# Designing a minibinder around a phenylalanine loop

A phenylalanine sits on a loop of phosphoribosylglycinamide formyltransferase from Archangium, an enzyme of purine biosynthesis. Its ring, the neighboring strands and another loop form the site for a helical minibinder of 66 residues. All structures and binding effects here are computed, not measured.

Target sequence: MSDAHLERLRPLCLAFPEARETTTFGNPTFQAGTKTFAVLDSYKGTRCLAFKVTPEEQDLLCQQERFFVAPYTGKNGWTCLRLDGKKVDWKEVRQLLERSYRLVALKRMLAALDGAPPAPTRKRATR

Starting binder: SREYMRKVFDLFIKKFGAEEYLQGAGRPTDRADEVTFESVMADPDMLGLVMYVADKHGLLEQAARQ

Computed backbone of the complex, before any changes:
């Protein structure tokens, strides 16, 4: 049976430098190299996206009912977005995924993410 | 208790193995033989992962019955 959440999540996750998909404990898992930045999970009947943020960001996000602190791992920034129920805002998801990726990725991966198409020559022509 | 946690850890490793545990924790998988109860208990991130997964798979309840 296809999983519509996974089909939307996969391309967003795999667009990050050196991102790879694996399965851990039966869950689709996305890693920056060896470090996990996203898991498509089901916790006690709730379909959710697990991702990492700073403790301060976690406090802010979890004031909204669609977010909750990940059980057992939440003290390290792991946070869940509920995917069941209302229509998912996939632009928000992309932003959350980038925040999580940036917390776990290696410096070279971040440099690749921040790399742009060849840039115009920097203007230093005037004083 | 520590005895309960050892039961949970043993059930977890029996079910999933050390390699999948390391992969899920985002750690190099070539160190599977270094995954021990003592090493996991000393690492809150590793312990949190064990507890989360064990809870989802009924291993906390299973360990409590032993």
């Amino acid at each position: 049976m296809s999983d519509a959440h996974l089909e939307r999540l996969r391309p967003l996750c795999l667009a990050f430098p050196e991102a790879r998909e694996t399965t851990t404990f039966g869950n689709p898992t996305f890693q920056a190299g060896t470090k996990t930045f996203a898991v498509l999970d089901s916790y006690k009947g709730t379909r959710c996206l697990a991702f990492k943020v700073t403790p301060e960001e976690q406090d802010l996000l979890c004031q909204q009912e669609r977010f909750f602190v990940a059980p057992y791992t939440g003290k390290n920034g792991w946070t869940c977005l509920r995917l069941d129920g209302k229509k998912v805002d996939w632009k928000e998801v992309r932003q959350l995924l980038e925040r999580s990726y940036r917390l776990v990725a290696l410096k070279r991966m971040l440099a690749a993410l921040d790399g742009a198409p060849p840039a115009p020559t920097r203007k230093r022509a005037t004083r | 208790s520590r005895e309960y946690m050892r039961k949970v850890f043993d059930l977890f490793i029996k079910k999933f193995g050390a390699e999948e545990y390391l992969q899920g924790a985002g750690r190099p998988t070539d160190r599977a033989d270094e995954v021990t109860f003592e090493s996991v208990m000393a690492d809150p991130d590793m312990l949190g992962l064990v507890m989360y997964v064990a809870d989802k798979h009924g291993l906390l309840e299973q360990a409590a019955r032993q």

At the start, the binder's F12, F16, E20, L49 and V53 gather around target F25, while M51, Y52 and D55 lie against target Y72. Each step mutates the baseline, the best design so far.

## Helix 2 and the target's strands

Step 1 changes G to P at position 26 and L to D at position 60. The glycine grazes target Q31, T34 and K35, and the leucine grazes target Y72. Predicted affinity falls, and the variant has no reliable pose. Proline may strain helix 2, or aspartate may unsettle helix 5.

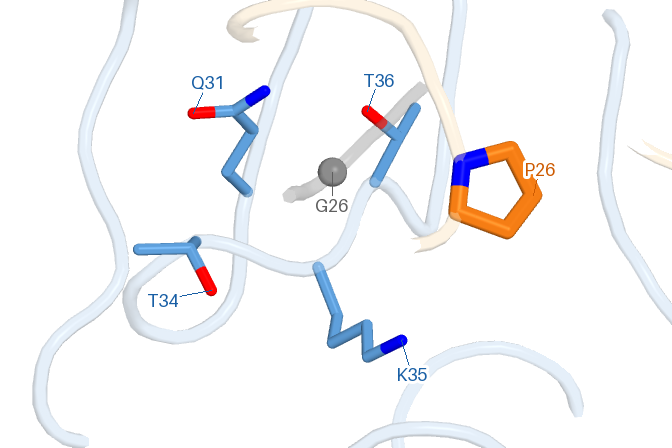
G26P overlaid on the earlier pose near target Q31, T34, K35 and T36, with the old residue gray, the new one orange and the target blue. In every panel, a dashed line is a polar contact in that particular model; only those that persist from model to model count as bonds in the text.

Step 2 changes G to E at position 26 and P to I at position 28. G26 only brushes the target, and P28 has no lasting contact. The result is a better predicted binder and becomes the baseline. E26 forms a salt bridge with target K35 and hydrogen-bonds to target T36, while I28 rests on target T73 and bonds through its backbone to target N76. Either mutation could be responsible.

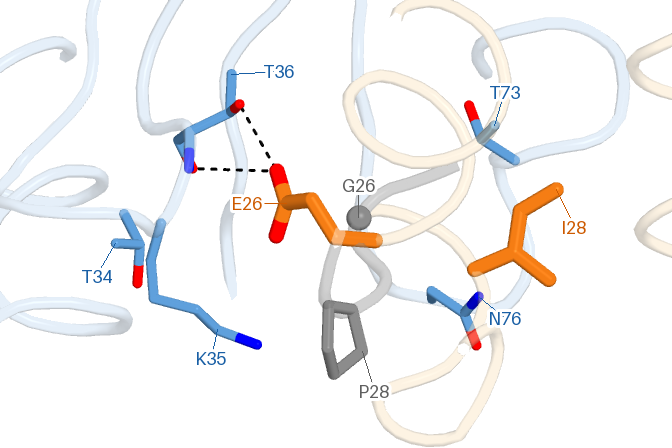
G26E and P28I near target K35, T36, T73 and N76, with the old binder overlaid on the new pose.

Step 3 changes E to W at position 20, where glutamate lies against target T24 and F25 and hydrogen-bonds to the latter's backbone. This is a predicted loss, with the binder's placement uncertain. A bulky indole probably cannot reproduce glutamate's fit against the loop.

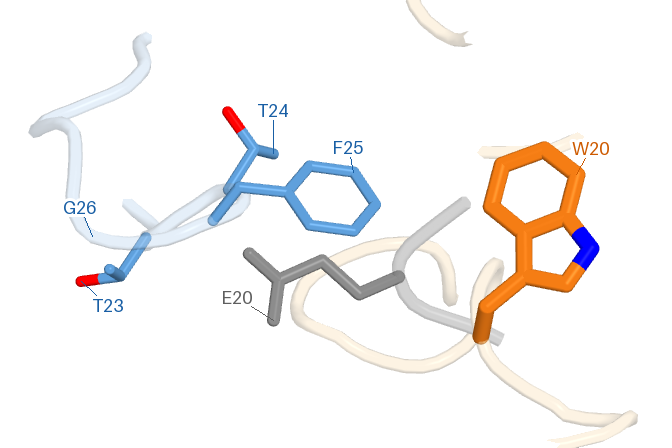
E20W beside target T23, T24, F25 and G26.

Step 4 changes I to Y at position 28, which touches target T73 and N76. The variant is a poorer predicted binder. Tyrosine leans on target N76 and W78, and binder E26 loses its hydrogen bonding to target T36. The larger ring may nudge its neighbors out of place.

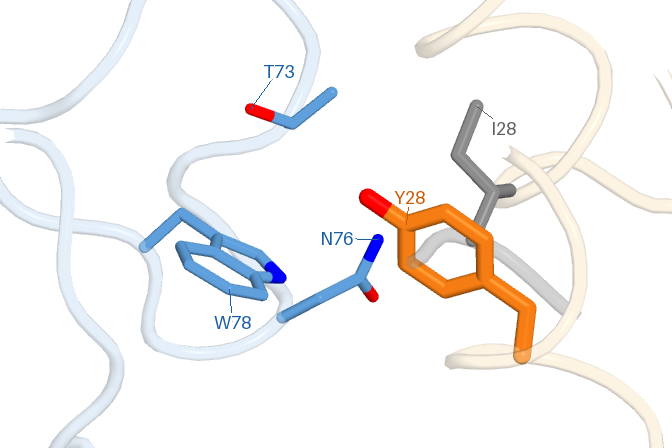
I28Y with target T73, N76 and W78.

Step 5 changes E to Q at position 26, the partner of target K35 and T36. Predicted affinity drops. Glutamine makes only a backbone hydrogen bond to target K35. Because the two side chains are similar in size, the negative charge seems to be what matters.

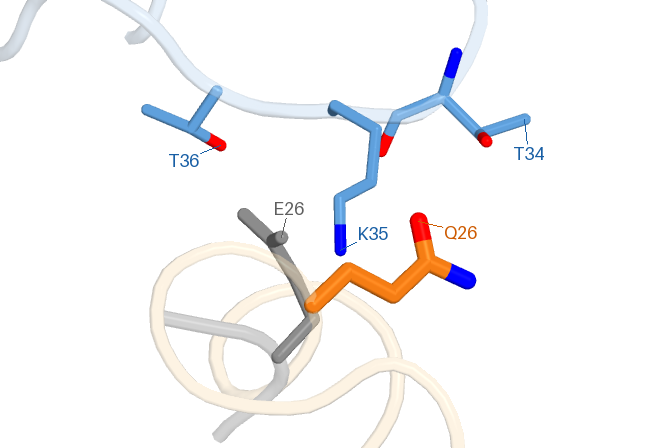
E26Q beside target T34, K35 and T36.

Step 6 changes E to K at position 26 and R to P at position 27. E26 pairs with target K35, and R27 lies across target T36, V39 and W78. A predicted loss follows, and no dependable pose emerges. Repulsion between lysines and a helix disrupted by proline are both plausible causes.

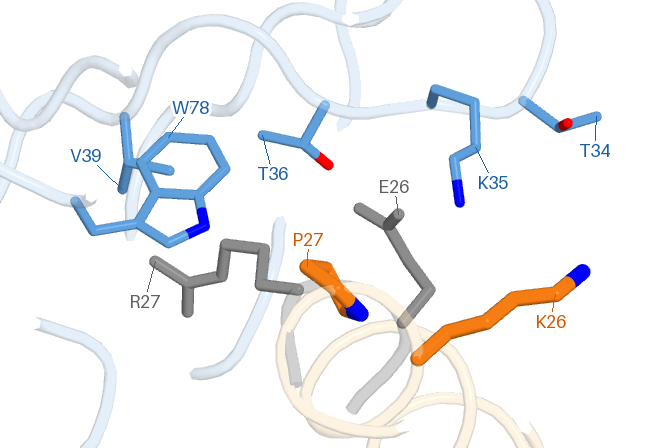
E26K and R27P overlaid on the earlier pose near target K35, T36, V39 and W78.

## The edge of the phenylalanine loop

Step 7 changes Y to D at position 21, which only skims target F25. The variant is a poorer predicted binder and cannot be placed with confidence. So faint a contact explains little, though the tyrosine may support the binder's own fold.

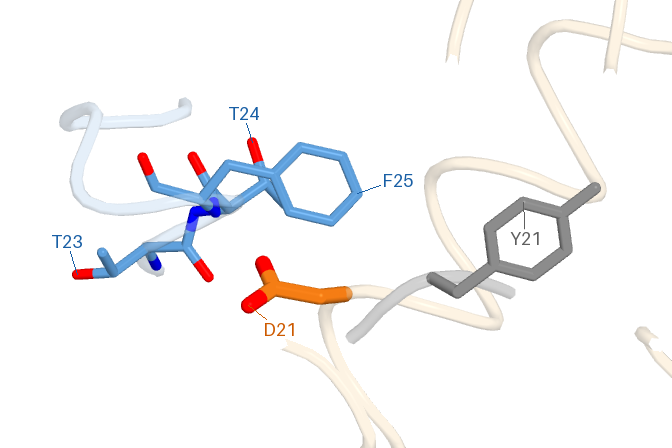
Y21D overlaid on the earlier pose near target T23, T24 and F25.

Step 8 changes E to P at position 20, in contact with target T24 and F25. Predicted affinity falls sharply, leaving the pose unresolved. Proline cannot supply glutamate's side-chain hydrogen bond and probably distorts helix 2 as well.

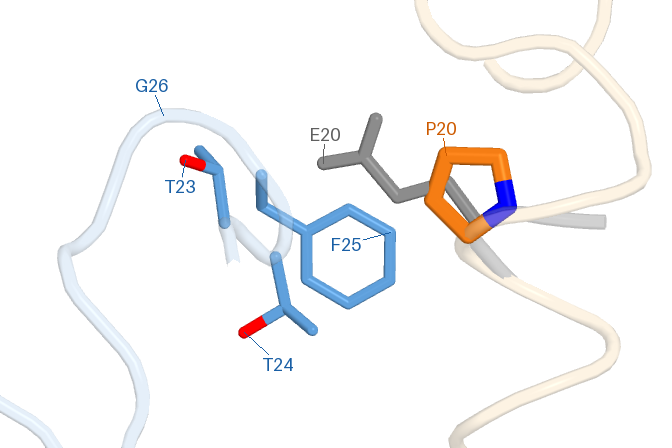
E20P overlaid on the earlier pose near target T24, F25 and G26.

## Helix 4 and the stretch around position 30

Step 9 changes G to A at position 48 and Y to R at position 52. G48 grazes target Y72, while Y52 hydrogen-bonds to target D41 and touches target Y43, P71 and Y72. Predicted affinity is about the same, so the baseline stays. Both new residues meet target Y72 and T73, and R52 forms a salt bridge with target D41. Packing lost along helix 2 may offset these additions.

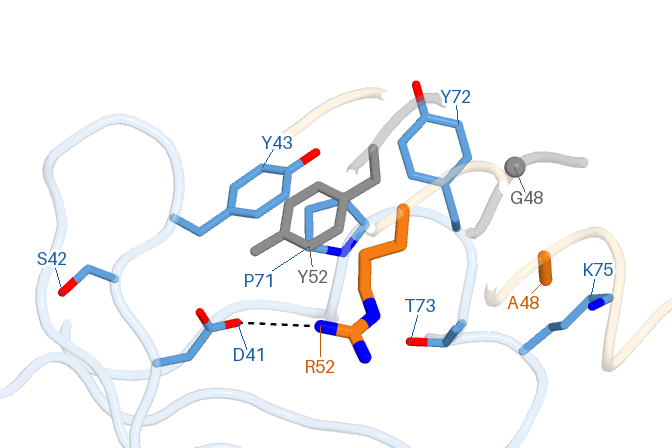
G48A and Y52R with target D41, Y43, Y72 and T73.

Step 10 changes Y to D at position 52, replacing that same ring between target D41 and Y72. Predicted affinity rises, and the mutation is kept. D52 touches only target Y72, which binder D45 now meets too. The contacts do not readily explain this gain, especially with the target's acidic D41 nearby.

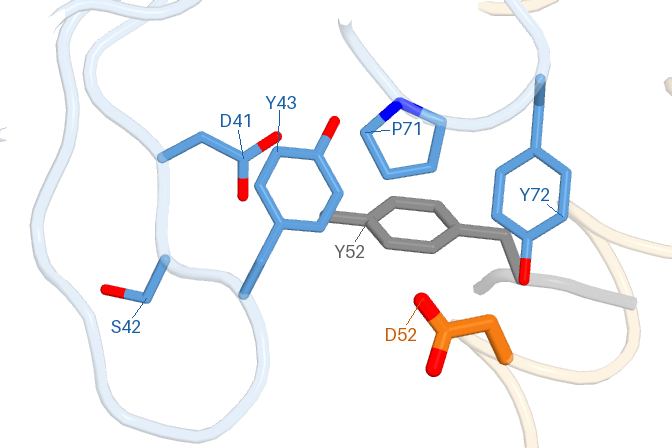
Y52D with target D41, Y43, P71 and Y72.

Step 11 changes D to Y at position 30, a loop residue salt-bridged to target K35. The predicted loss is large. Tyrosine finds no stable partner, and the backbones of binder R27 and I28 let go of target N76. The aspartate likely anchors this whole stretch.

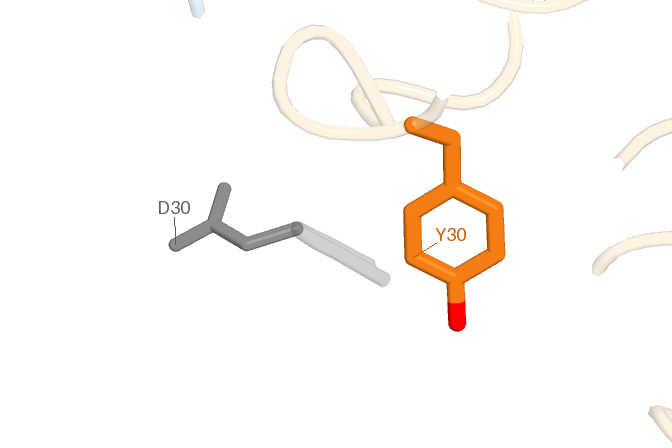
D30Y with the old binder overlaid on the new pose and no target residue close enough to draw.

Step 12 changes G to W at position 48 and D to V at position 52. Both old residues contact target Y72, the glycine through a backbone hydrogen bond. This is a far poorer predicted binder, with no trustworthy pose. Crowding near that tyrosine is possible, but either mutation could contribute.

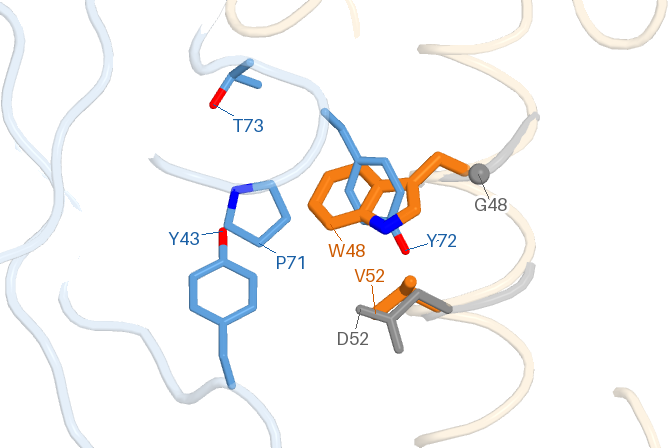
G48W and D52V overlaid on the earlier pose near target Y43, P71, Y72 and T73.

Step 13 changes I to V at position 28, whose backbone bonds to target N76. Predicted affinity falls. The binder shifts, valine merely brushes target T34, and binder D52 ends up near the like charge of target D41. With tyrosine also disfavored, isoleucine's size may be what seats this segment.

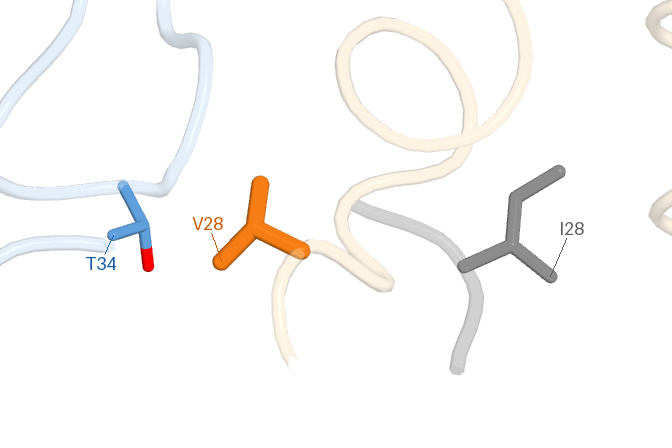
I28V near target T34, with the old binder overlaid on the new pose.

Step 14 changes G to W at position 48 alone, where the backbone bonds to target Y72. The outcome is a predicted loss. Tryptophan trades that bond for packing against the same tyrosine, and binder H57 loses its bond to the backbone of target F25. The bulk may displace helix 4.

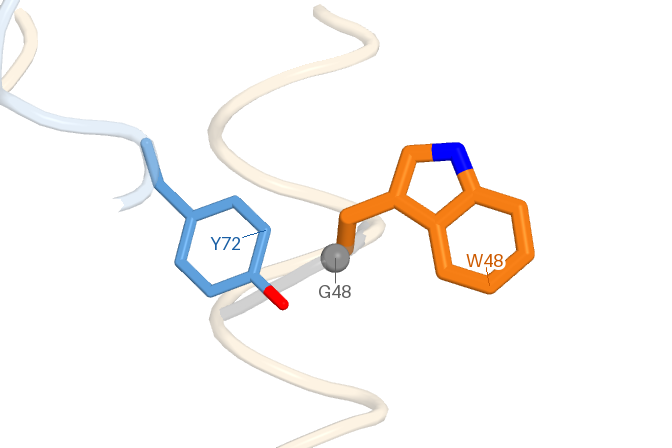
G48W beside target Y72.

## The strand surface beneath helix 2

Step 15 changes R to M at position 27. Arginine lies over target T36, V39, T73 and W78, its backbone bonded to target N76. Predicted affinity rises sharply, making this the baseline. Methionine keeps those contacts and adds a backbone bond to target W78, while binder Q23 gains hydrogen bonds to target T23 and T24. This largely nonpolar patch probably prefers a flexible chain with no charge to bury.

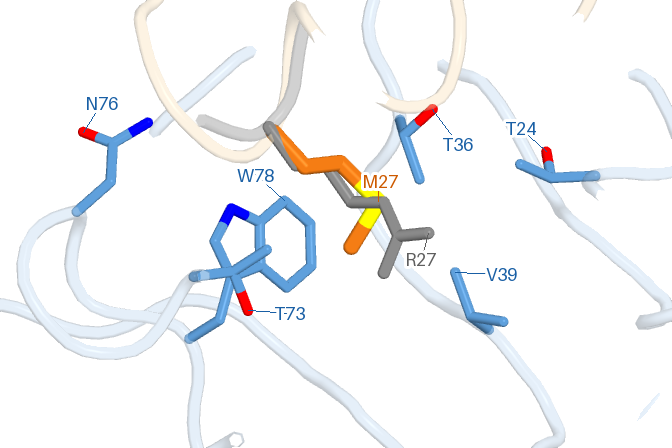
R27M among target T24, T36, V39, T73, N76 and W78.

Step 16 changes G to L at position 24, which lightly touches target T24 and F25. A large predicted loss results. Leucine does reach target F25, but binder Q23 loses its bond to the backbone of target T23. Glycine may allow a close approach that leucine blocks.

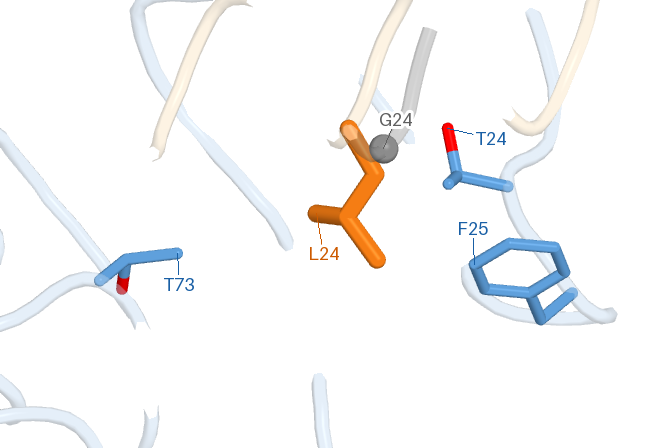
G24L with target T24, F25 and T73.

Step 17 changes E back to G at position 26, where glutamate pairs with target K35. The variant is a much poorer predicted binder. The pose moves, glycine makes only glancing contacts, and binder M27 leaves target V39. This single reversion supports the idea that the salt bridge holds helix 2 in register.

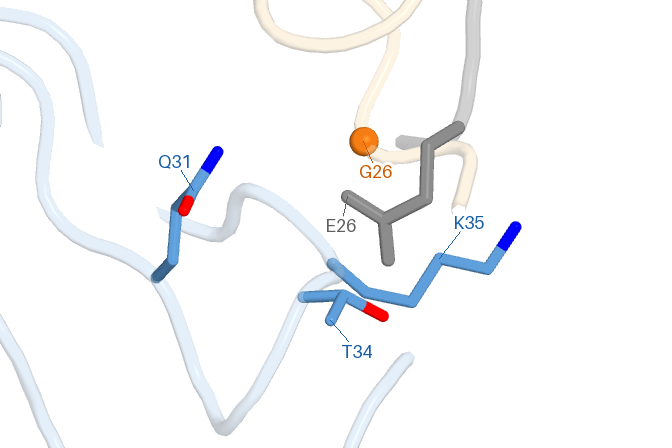
E26G near target Q31, T34 and K35, with the old binder overlaid on the new pose.

## Around the target's aromatic rings

Step 18 changes F to Y at position 12, which sits against target F25. Predicted affinity falls steeply. The ring contact survives, but binder H57 loses its bond to that target residue's backbone. The added hydroxyl may be costly to bury in a nonpolar cluster.

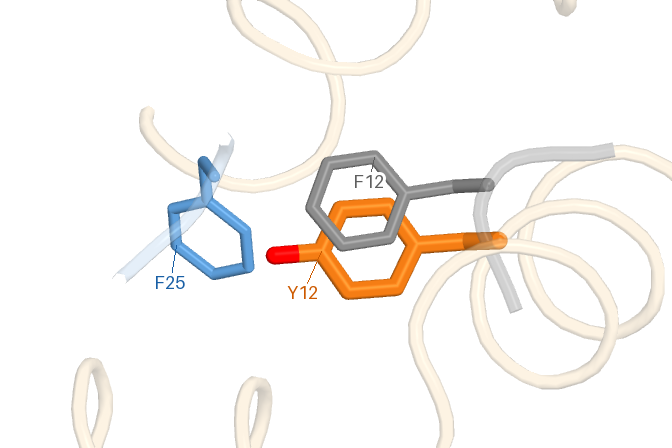
F12Y beside target F25.

Step 19 changes L to Y at position 49, which in this baseline rests on target Y72. Predicted affinity is essentially unchanged, and leucine stays. Tyrosine spans target F25 and Y72, suggesting there is room for a ring but little to gain from one.

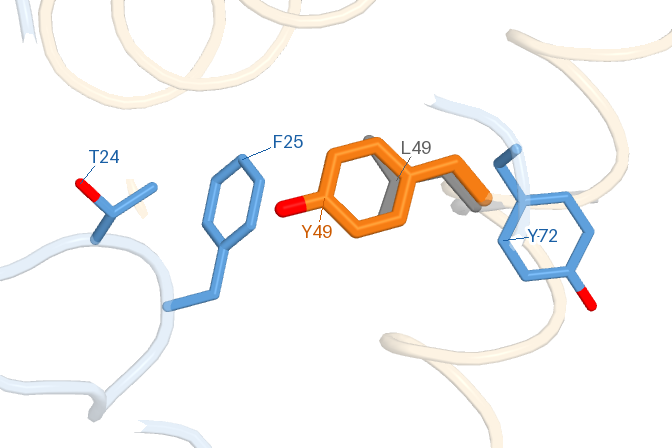
L49Y with target T24, F25 and Y72.

## The whole interface

The best design comes from step 15 and carries G26E, R27M, P28I and Y52D. It is a far better predicted binder than the start, with a confidently modelled interface.

Final binder: SREYMRKVFDLFIKKFGAEEYLQGAEMITDRADEVTFESVMADPDMLGLVMDVADKHGLLEQAARQ

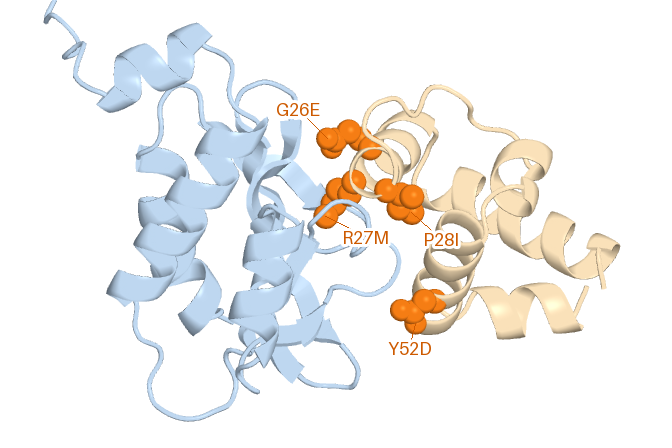
The final complex, with the target pale blue, the binder pale orange and side chains that differ from the start as orange spheres.

The predictions favor a nonpolar cradle for target F25, built from binder F12, F16 and V53, with E20 and H57 bonding to the loop's backbone. Along helix 2 they favor glycine at 24, glutamate at 26 facing target K35, methionine at 27 over target V39 and W78, and isoleucine at 28 against target T73. Aspartate suits position 30, which ends up paired with target K52, and position 52, beside target Y72. Position 49 accepts leucine or tyrosine.

They disfavor bulky replacements at binder positions 20, 24 and 48, a hydroxyl on the ring at 12, aspartate at 21, valine or tyrosine at 28, and loss of the negative charge at 26 or 30. New prolines in helix 2 also look risky, since every variant that adds one is a poorer predicted binder.